# Designing a minibinder for a Gottesmanbacteria nuclease domain

This site poses a problem of mixed chemistry. Aromatic and aliphatic side chains lie among charged groups and exposed loop backbone, so a binder has to cover nonpolar surface without stranding polar atoms. The target is the Phage-Barnase-EndoU-ColicinE5/D-RelE like nuclease 3 domain-containing protein from Candidatus Gottesmanbacteria.

Target sequence, possibly one domain of the protein: MILKVDDYQKIPVILSKNTWYKKLLDPIFGHPEVKPFLPEIKETIINPQYIFRSIRDPRSKLFITVIKTEKFASYFLVVVIKYVKDDDSTTGYISTVMINRKLPKYSTKLWERKILT

Starting minibinder, 73 residues: MSEKSKKVILIVLSAAKEQGASDDEIDDVKYDIYWLLEEGYENEKDAYEAIIKYFRKRFPDEEAVEELKEVIQ

Computed backbone of the complex, before any changes:
Amino acid sequence: MILKVDDYQKIPVILSKNTWYKKLLDPIFGHPEVKPFLPEIKETIINPQYIFRSIRDPRSKLFITVIKTEKFASYFLVVVIKYVKDDDSTTGYISTVMINRKLPKYSTKLWERKILT
Amino acid sequence: MSEKSKKVILIVLSAAKEQGASDDEIDDVKYDIYWLLEEGYENEKDAYEAIIKYFRKRFPDEEAVEELKEVIQ
Repeated sequence: MILKVDDYQKIPVILSKNTWYKKLLDPIFGHPEVKPFLPEIKETIINPQYIFRSIRDPRSKLFITVIKTEKFASYFLVVVIKYVKDDDSTTGYISTVMINRKLPKYSTKLWERKILT
Repeated sequence: MSEKSKKVILIVLSAAKEQGASDDEIDDVKYDIYWLLEEGYENEKDAYEAIIKYFRKRFPDEEAVEELKEVIQ
């Protein structure tokens, strides 16, 4: 297990070793650029700036924050979480993590963090 | 990822490299086409059409476009 953390609604979210090493860090077909951002992945789950419903899978949500670090400053970190209900509980599984210049164009925005004073 | 999607990716990246795209430009192309494939569209067919449109605009190469069209059939 690479990561386990409760999301902003207290649903546990898991990143497995298989997903991290076999899928995300694959140099050709994965997203190896996310390797240094494991702390930001965790923070994005706990305290997202945006949440969208996945256009590809209605059980999945896109948790998004803005990256502040060097090469990817002002890019979006997108954590895709698939929620699976089993018996009496729901668990989120990180299915992919991406870095992108844009927010989802066709997806429904479910939540946006408000900045109030 | 489907075998068809993998072929599409390899054709796009190979063609961009052949046109002299820098490593940074190749990274940008990867970010854009992986987004289109994974979360940009509801299904792979629409994603492939969007990738061809994107590629044709950024790296005009009709031979590569025809190869892409054959792969996505």

All structures and binding outcomes here are computed, not measured.

The binder's first helix rests on target F29, while its second helix and the following loop run across the target's strands and neighbouring loops. Each variant is compared with the template, the best design so far, and its substitutions carry forward only if it becomes the new template.

## Helix 2 and its flanking positions

Predicted affinity for the E38A variant goes down. In helix 2, binder E38 hydrogen-bonds to target H31 and lies against target M98. Alanine is probably too short and nonpolar to fill either role, and the variant has no reliable modelled pose.

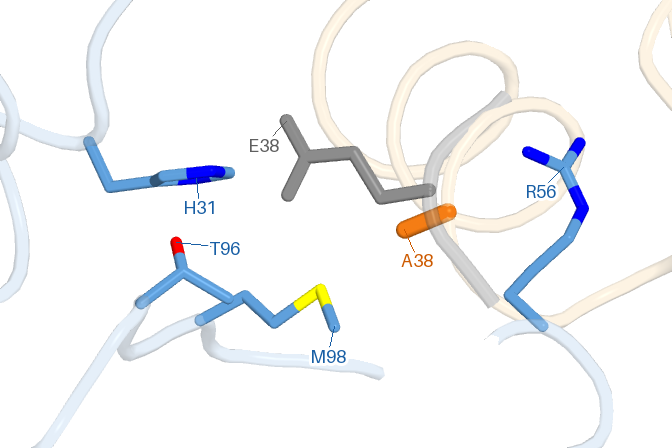
E38A beside target H31, R56, T96 and M98, with the old side chain gray, the new one orange and target residues blue. Dashes in these pictures mark polar contacts in a single prediction; the text follows the consensus of the predictions, so the two can differ.

Note on K30R+Y41W: predicted binding goes down sharply. In the template, K30 hydrogen-bonds to the backbone of target P27, and loop residue Y41 leans on target Y106. Both replacements keep the chemical class but add bulk. The resulting pose is uncertain, and neither can be blamed alone.

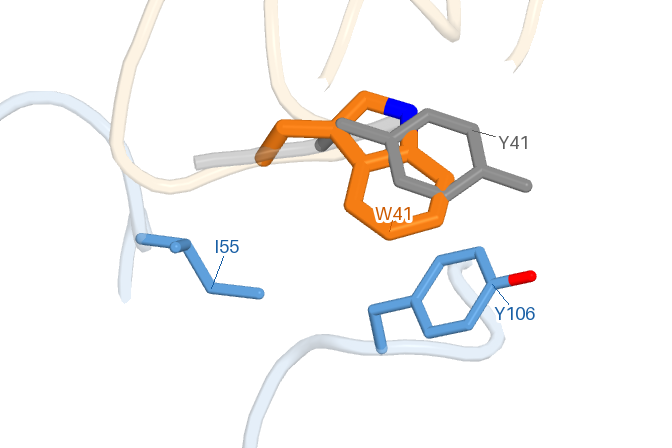
Y41W near target I55 and Y106.

Under D27W+W35N, the modelled interface becomes much weaker. Binder D27 forms a salt bridge with target K71, while W35 covers target L62, V78, M98, N100 and P104. Taking an indole off this largely nonpolar patch is plausibly costly, but the acid goes too, and no dependable pose emerges.

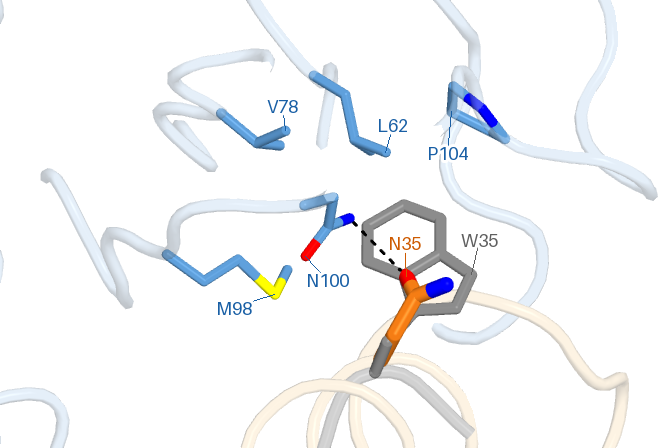
W35N among target L62, V78, M98, N100 and P104.

Now, when it comes to E38Q+E44R, computed binding gets far worse. Glutamine keeps the shape of binder E38 without its charge. In helix 3, E44 only grazes target R56, where an arginine might be repelled. Both ideas remain guesses because the binder's placement is unresolved.

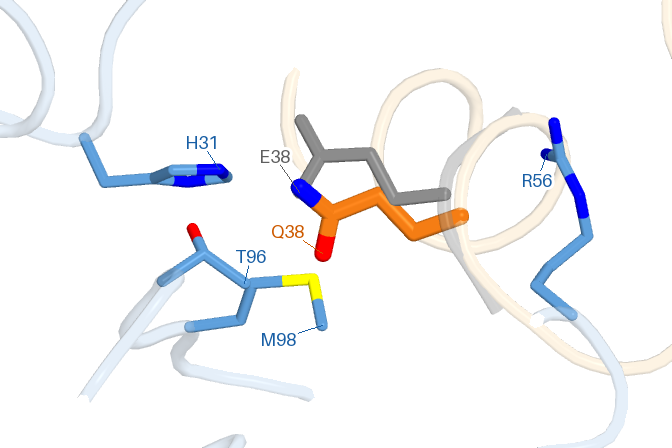
E38Q laid onto the earlier design's pose, with target H31, R56, T96 and M98.

## The junction of helix 2 and the loop

Predicted affinity for the E42P variant goes up. Proline retains this loop position's packing against target I55 and backbone hydrogen bond to target R56, and binder E39 gains contact with target V80. The ring may stiffen the loop in a suitable shape. This variant becomes the template.

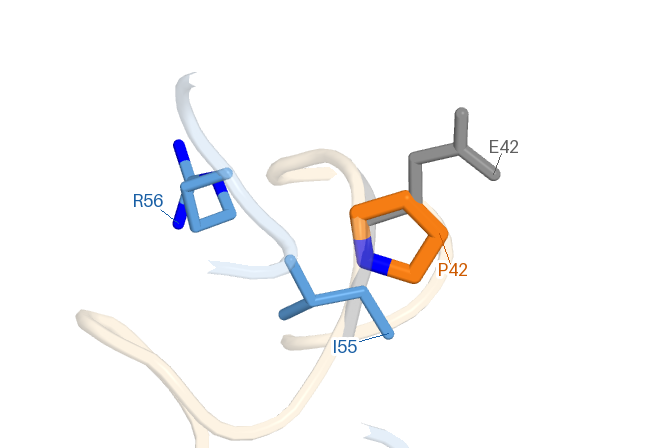
E42P against target I55 and R56.

Note on G40H: expected binding goes down. Binder G40 hardly reaches target I55 and Y106, whereas histidine packs against K105 and Y106. Binder E38 trades a hydrogen bond to target T96 for a backbone bond to target R56. The extra packing brings no net benefit, perhaps because the loop prefers glycine's backbone freedom.

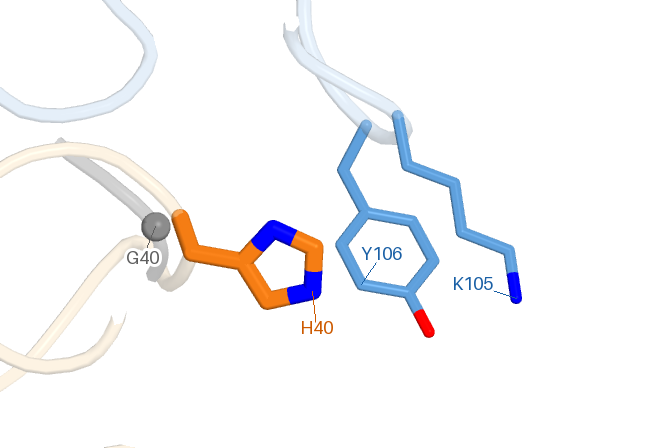
G40H beside target K105 and Y106.

Under E38Y, the interface is predicted to become weaker. The template's glutamate bonds to target H31 and T96 and touches M98, while the tyrosine variant cannot be placed with confidence. Taken with E38A, this suggests that neither a methyl group nor a bulky phenol can stand in for the acid.

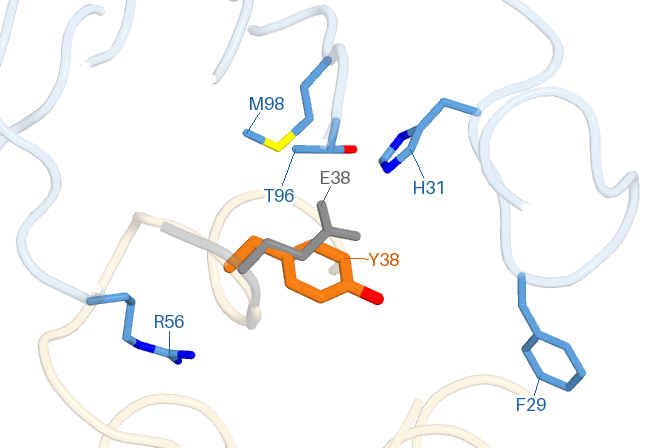
E38Y among target F29, H31, R56, T96 and M98.

When it comes to L37F+N43Y, modelled binding gets much worse. Binder L37 bonds to target R56 through its backbone, and loop residue N43 just brushes that arginine. Two new rings might crowd the junction, but there is no trustworthy pose to show it.

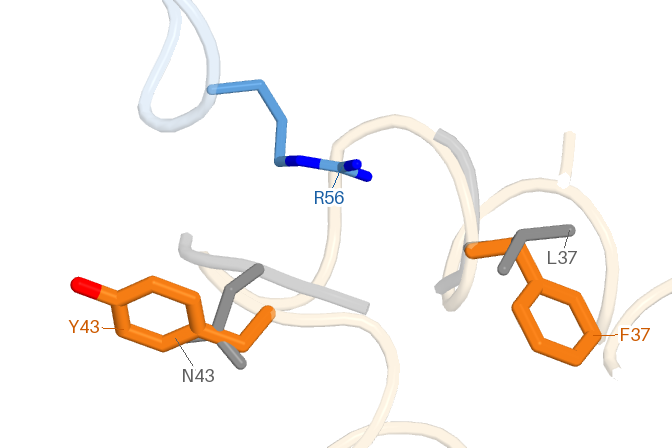
L37F+N43Y around target R56.

Predicted affinity for the Y31R+Y41M variant goes up substantially. Binder Y31 lies against target E33 and F72, whereas arginine contacts F72 and I99, presumably through its aliphatic stem, despite the like charge of target R101 nearby. Methionine keeps the contact with target Y106, and binder W35 loses target L62. Neither substitution can be credited separately, and both enter the template.

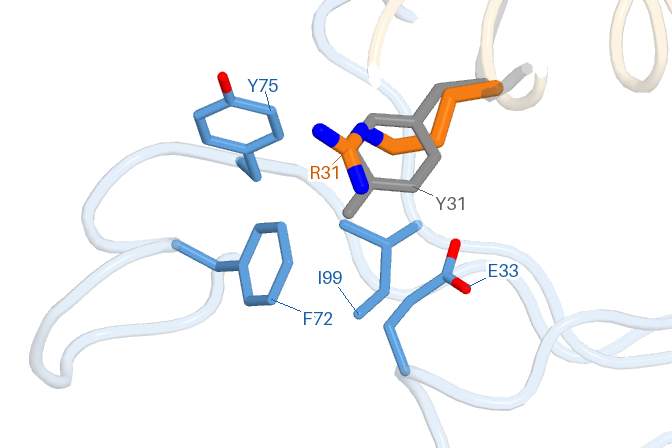
Y31R among target E33, F72, Y75 and I99.

Note on L37F+M41E: computed binding goes down. Binder position 37 keeps its backbone bond to target R56, while position 41 exchanges packing on target Y106 for another such bond. Among other shifts, binder E39 leaves target M98. Lost nonpolar contact may outweigh the added hydrogen bonding.

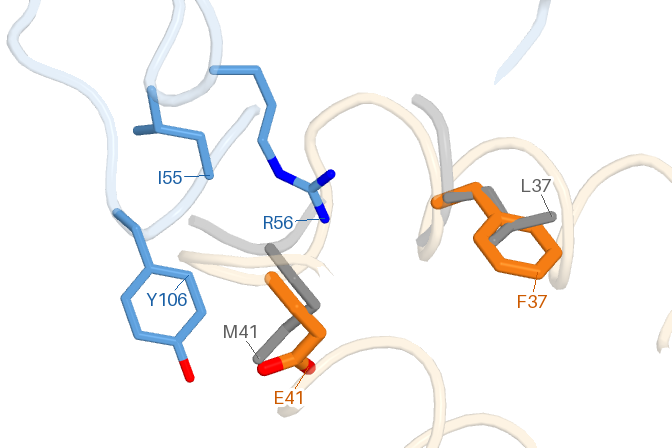
L37F+M41E with target I55, R56 and Y106.

Under E39Q, the predicted interface becomes neither clearly stronger nor weaker. The amide preserves this loop residue's hydrogen bond to target S54, and its packing moves from target L62 and M98 to V80. The charge itself seems dispensable here. The template keeps E39.

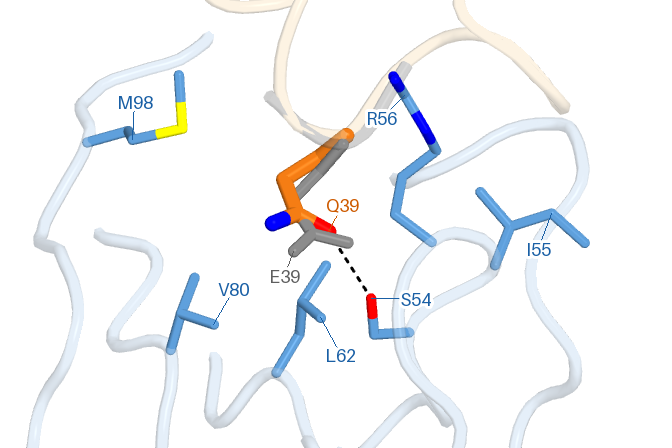
E39Q near target S54, L62, V80 and M98.

## The face of helix 2 and the adjoining loop

Now, when it comes to K30E, expected binding gets worse. Binder K30 donates a hydrogen bond to the backbone of target P27, whereas glutamate merely skims target I28. A carboxylate cannot donate to a backbone carbonyl, which probably accounts for the decline.

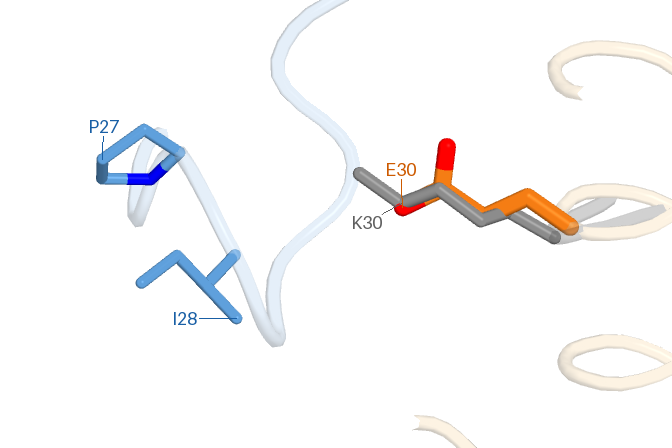
K30E beside target P27 and I28.

Predicted affinity for the D28Y+E44G variant goes down steeply. Binder D28's salt bridge to target R101 gives way to glancing contact with target Y75 and R101. Binder position 44 stays marginal to target R56, though glycine could destabilize helix 3. Either effect may contribute.

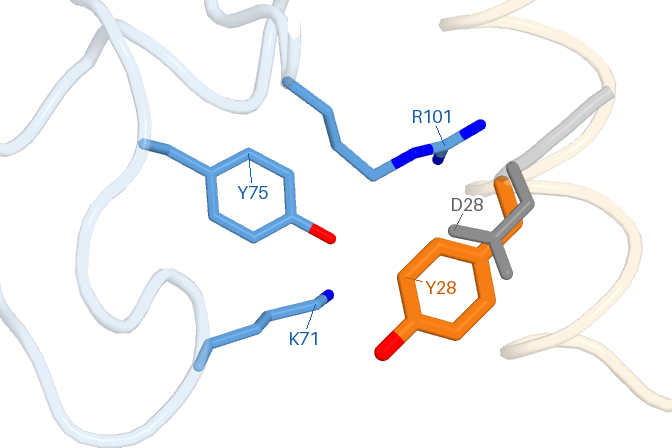
D28Y near target K71, Y75 and R101.

Note on L10R+W35G: modelled binding drops a long way. In helix 1, L10 sits against target F29, while binder W35 covers target V78, M98, N100 and P104. Charging one nonpolar contact and deleting another are both plausible costs, and no convincing pose remains.

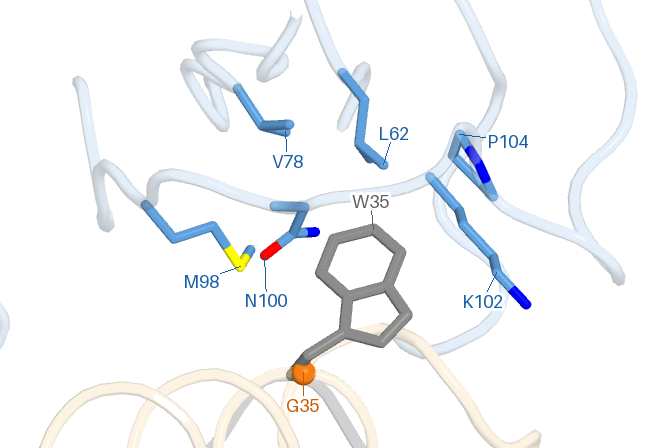
W35G among target V78, M98, N100 and P104.

Under D32G+P42T, the computed interface becomes far weaker. Binder D32 pairs with target R101, but glycine holds no consistent contact. Threonine replaces proline's packing on target I55 with a backbone bond to target R56, and binder W35 regains target L62. The missing salt bridge and a looser backbone may both matter.

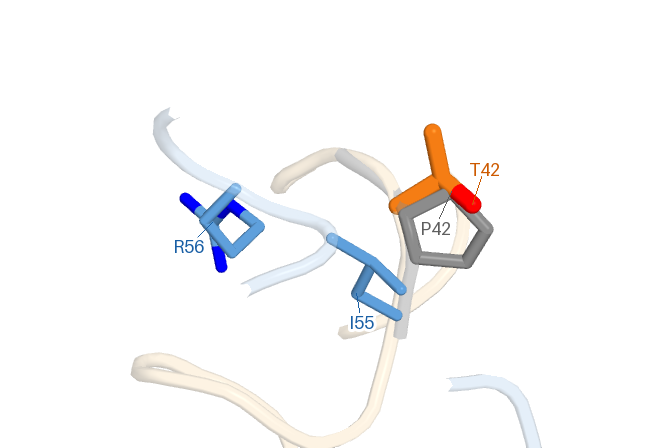
P42T beside target I55 and R56.

When it comes to E39F, predicted binding gets worse. The ring keeps contact with target L62 and M98 and adds V80 and T96, but forfeits the hydrogen bond to target S54. Binder W35 gains target L103, and binder E38 loses its bond to T96. Since glutamine is tolerated, a polar tip seems more useful here than broader packing.

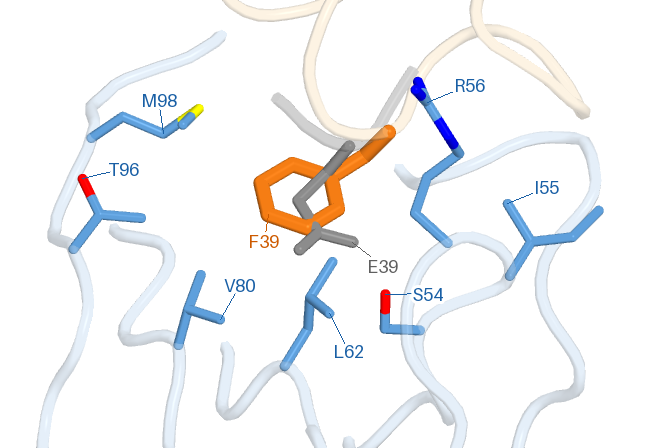
E39F among target S54, L62, V80, T96 and M98.

## Around the target loop from P27 to H31

Predicted affinity for the K6R+Y34L variant goes up. Binder position 6 stays against target F29. Leucine keeps tyrosine's contact with target H31 but gives up target F29 and the bond to the I28 backbone. Binder K30 now packs against target I28 and adds hydrogen bonds to the backbone of target I28 and G30, possibly using the vacated room. The substitutions are not tested apart, and both join the template.

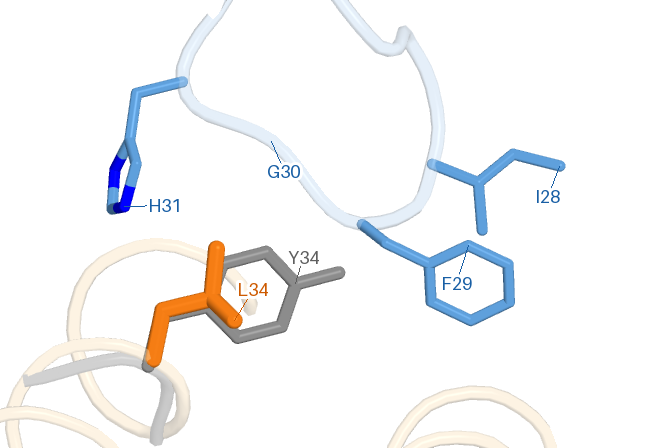
Y34L beside target I28, F29, G30 and H31.

Note on R6T+R31E: expected binding goes down sharply. Threonine still meets target F29, but glutamate loses arginine's packing on target F72 and I99 and scarcely reaches I99 and N100. Binder E38 also leaves target M98. The contacts point toward position 31, although its effect is not isolated.

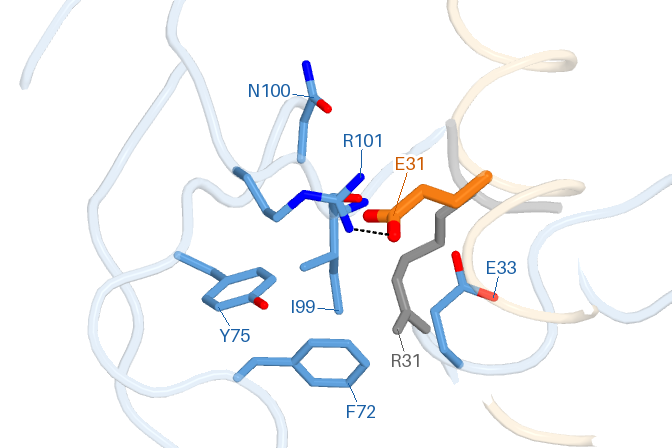
R31E among target E33, F72, I99, N100 and R101.

Under K30H, the modelled interface becomes stronger. Lysine bonds to the backbone of target P27, I28 and G30, while histidine keeps only the bond and packing at I28. Binder D28 also loses its salt bridge to target R101. These contacts do not explain the gain, though a less flexible side chain may cost less to immobilize. K30H enters the template.

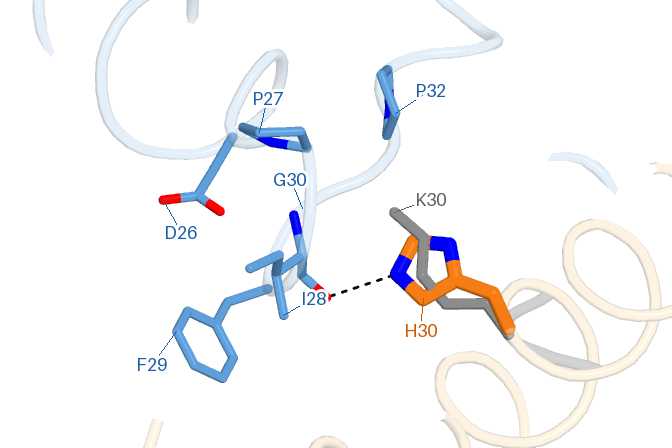
K30H along target P27, I28, F29 and G30.

## The whole interface

The best design is K6R+K30H+Y31R+Y34L+Y41M+E42P. It is predicted to bind far better than the start, and its interface is modelled with confidence.

Final sequence: MSEKSRKVILIVLSAAKEQGASDDEIDDVHRDILWLLEEGMPNEKDAYEAIIKYFRKRFPDEEAVEELKEVIQ

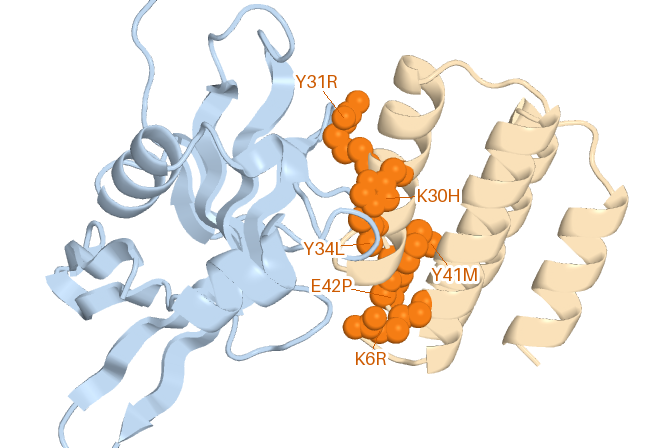
The final complex, with the target pale blue, the binder pale orange and side chains that differ from the start as orange spheres.

At the centre, the predictions favor a glutamate at binder position 38, facing target H31 and M98, and a tryptophan at 35 over target V78, M98 and P104, though the tryptophan is tested only in pairs. Along the target loop they favor a hydrogen-bond donor at binder position 30, with histidine the best tried, while binder M1, R6, I9 and L10 cover target F29. In the binder's loop, they favor a polar residue at 39 that reaches target S54, glycine over histidine at 40, and proline at 42 against target I55.

Paired substitutions give more tentative support to binder R31 on target F72 and I99, L34 on target H31, M41 on target Y106, and acids at 28 and 32 near target R101. The predictions disfavor an acid at binder position 30, aromatic rings at 38 or 39, and the pairs that shrink W35, put phenylalanine at 37 or put an acid at 31 or 41. Adding contacts does not by itself improve predicted binding.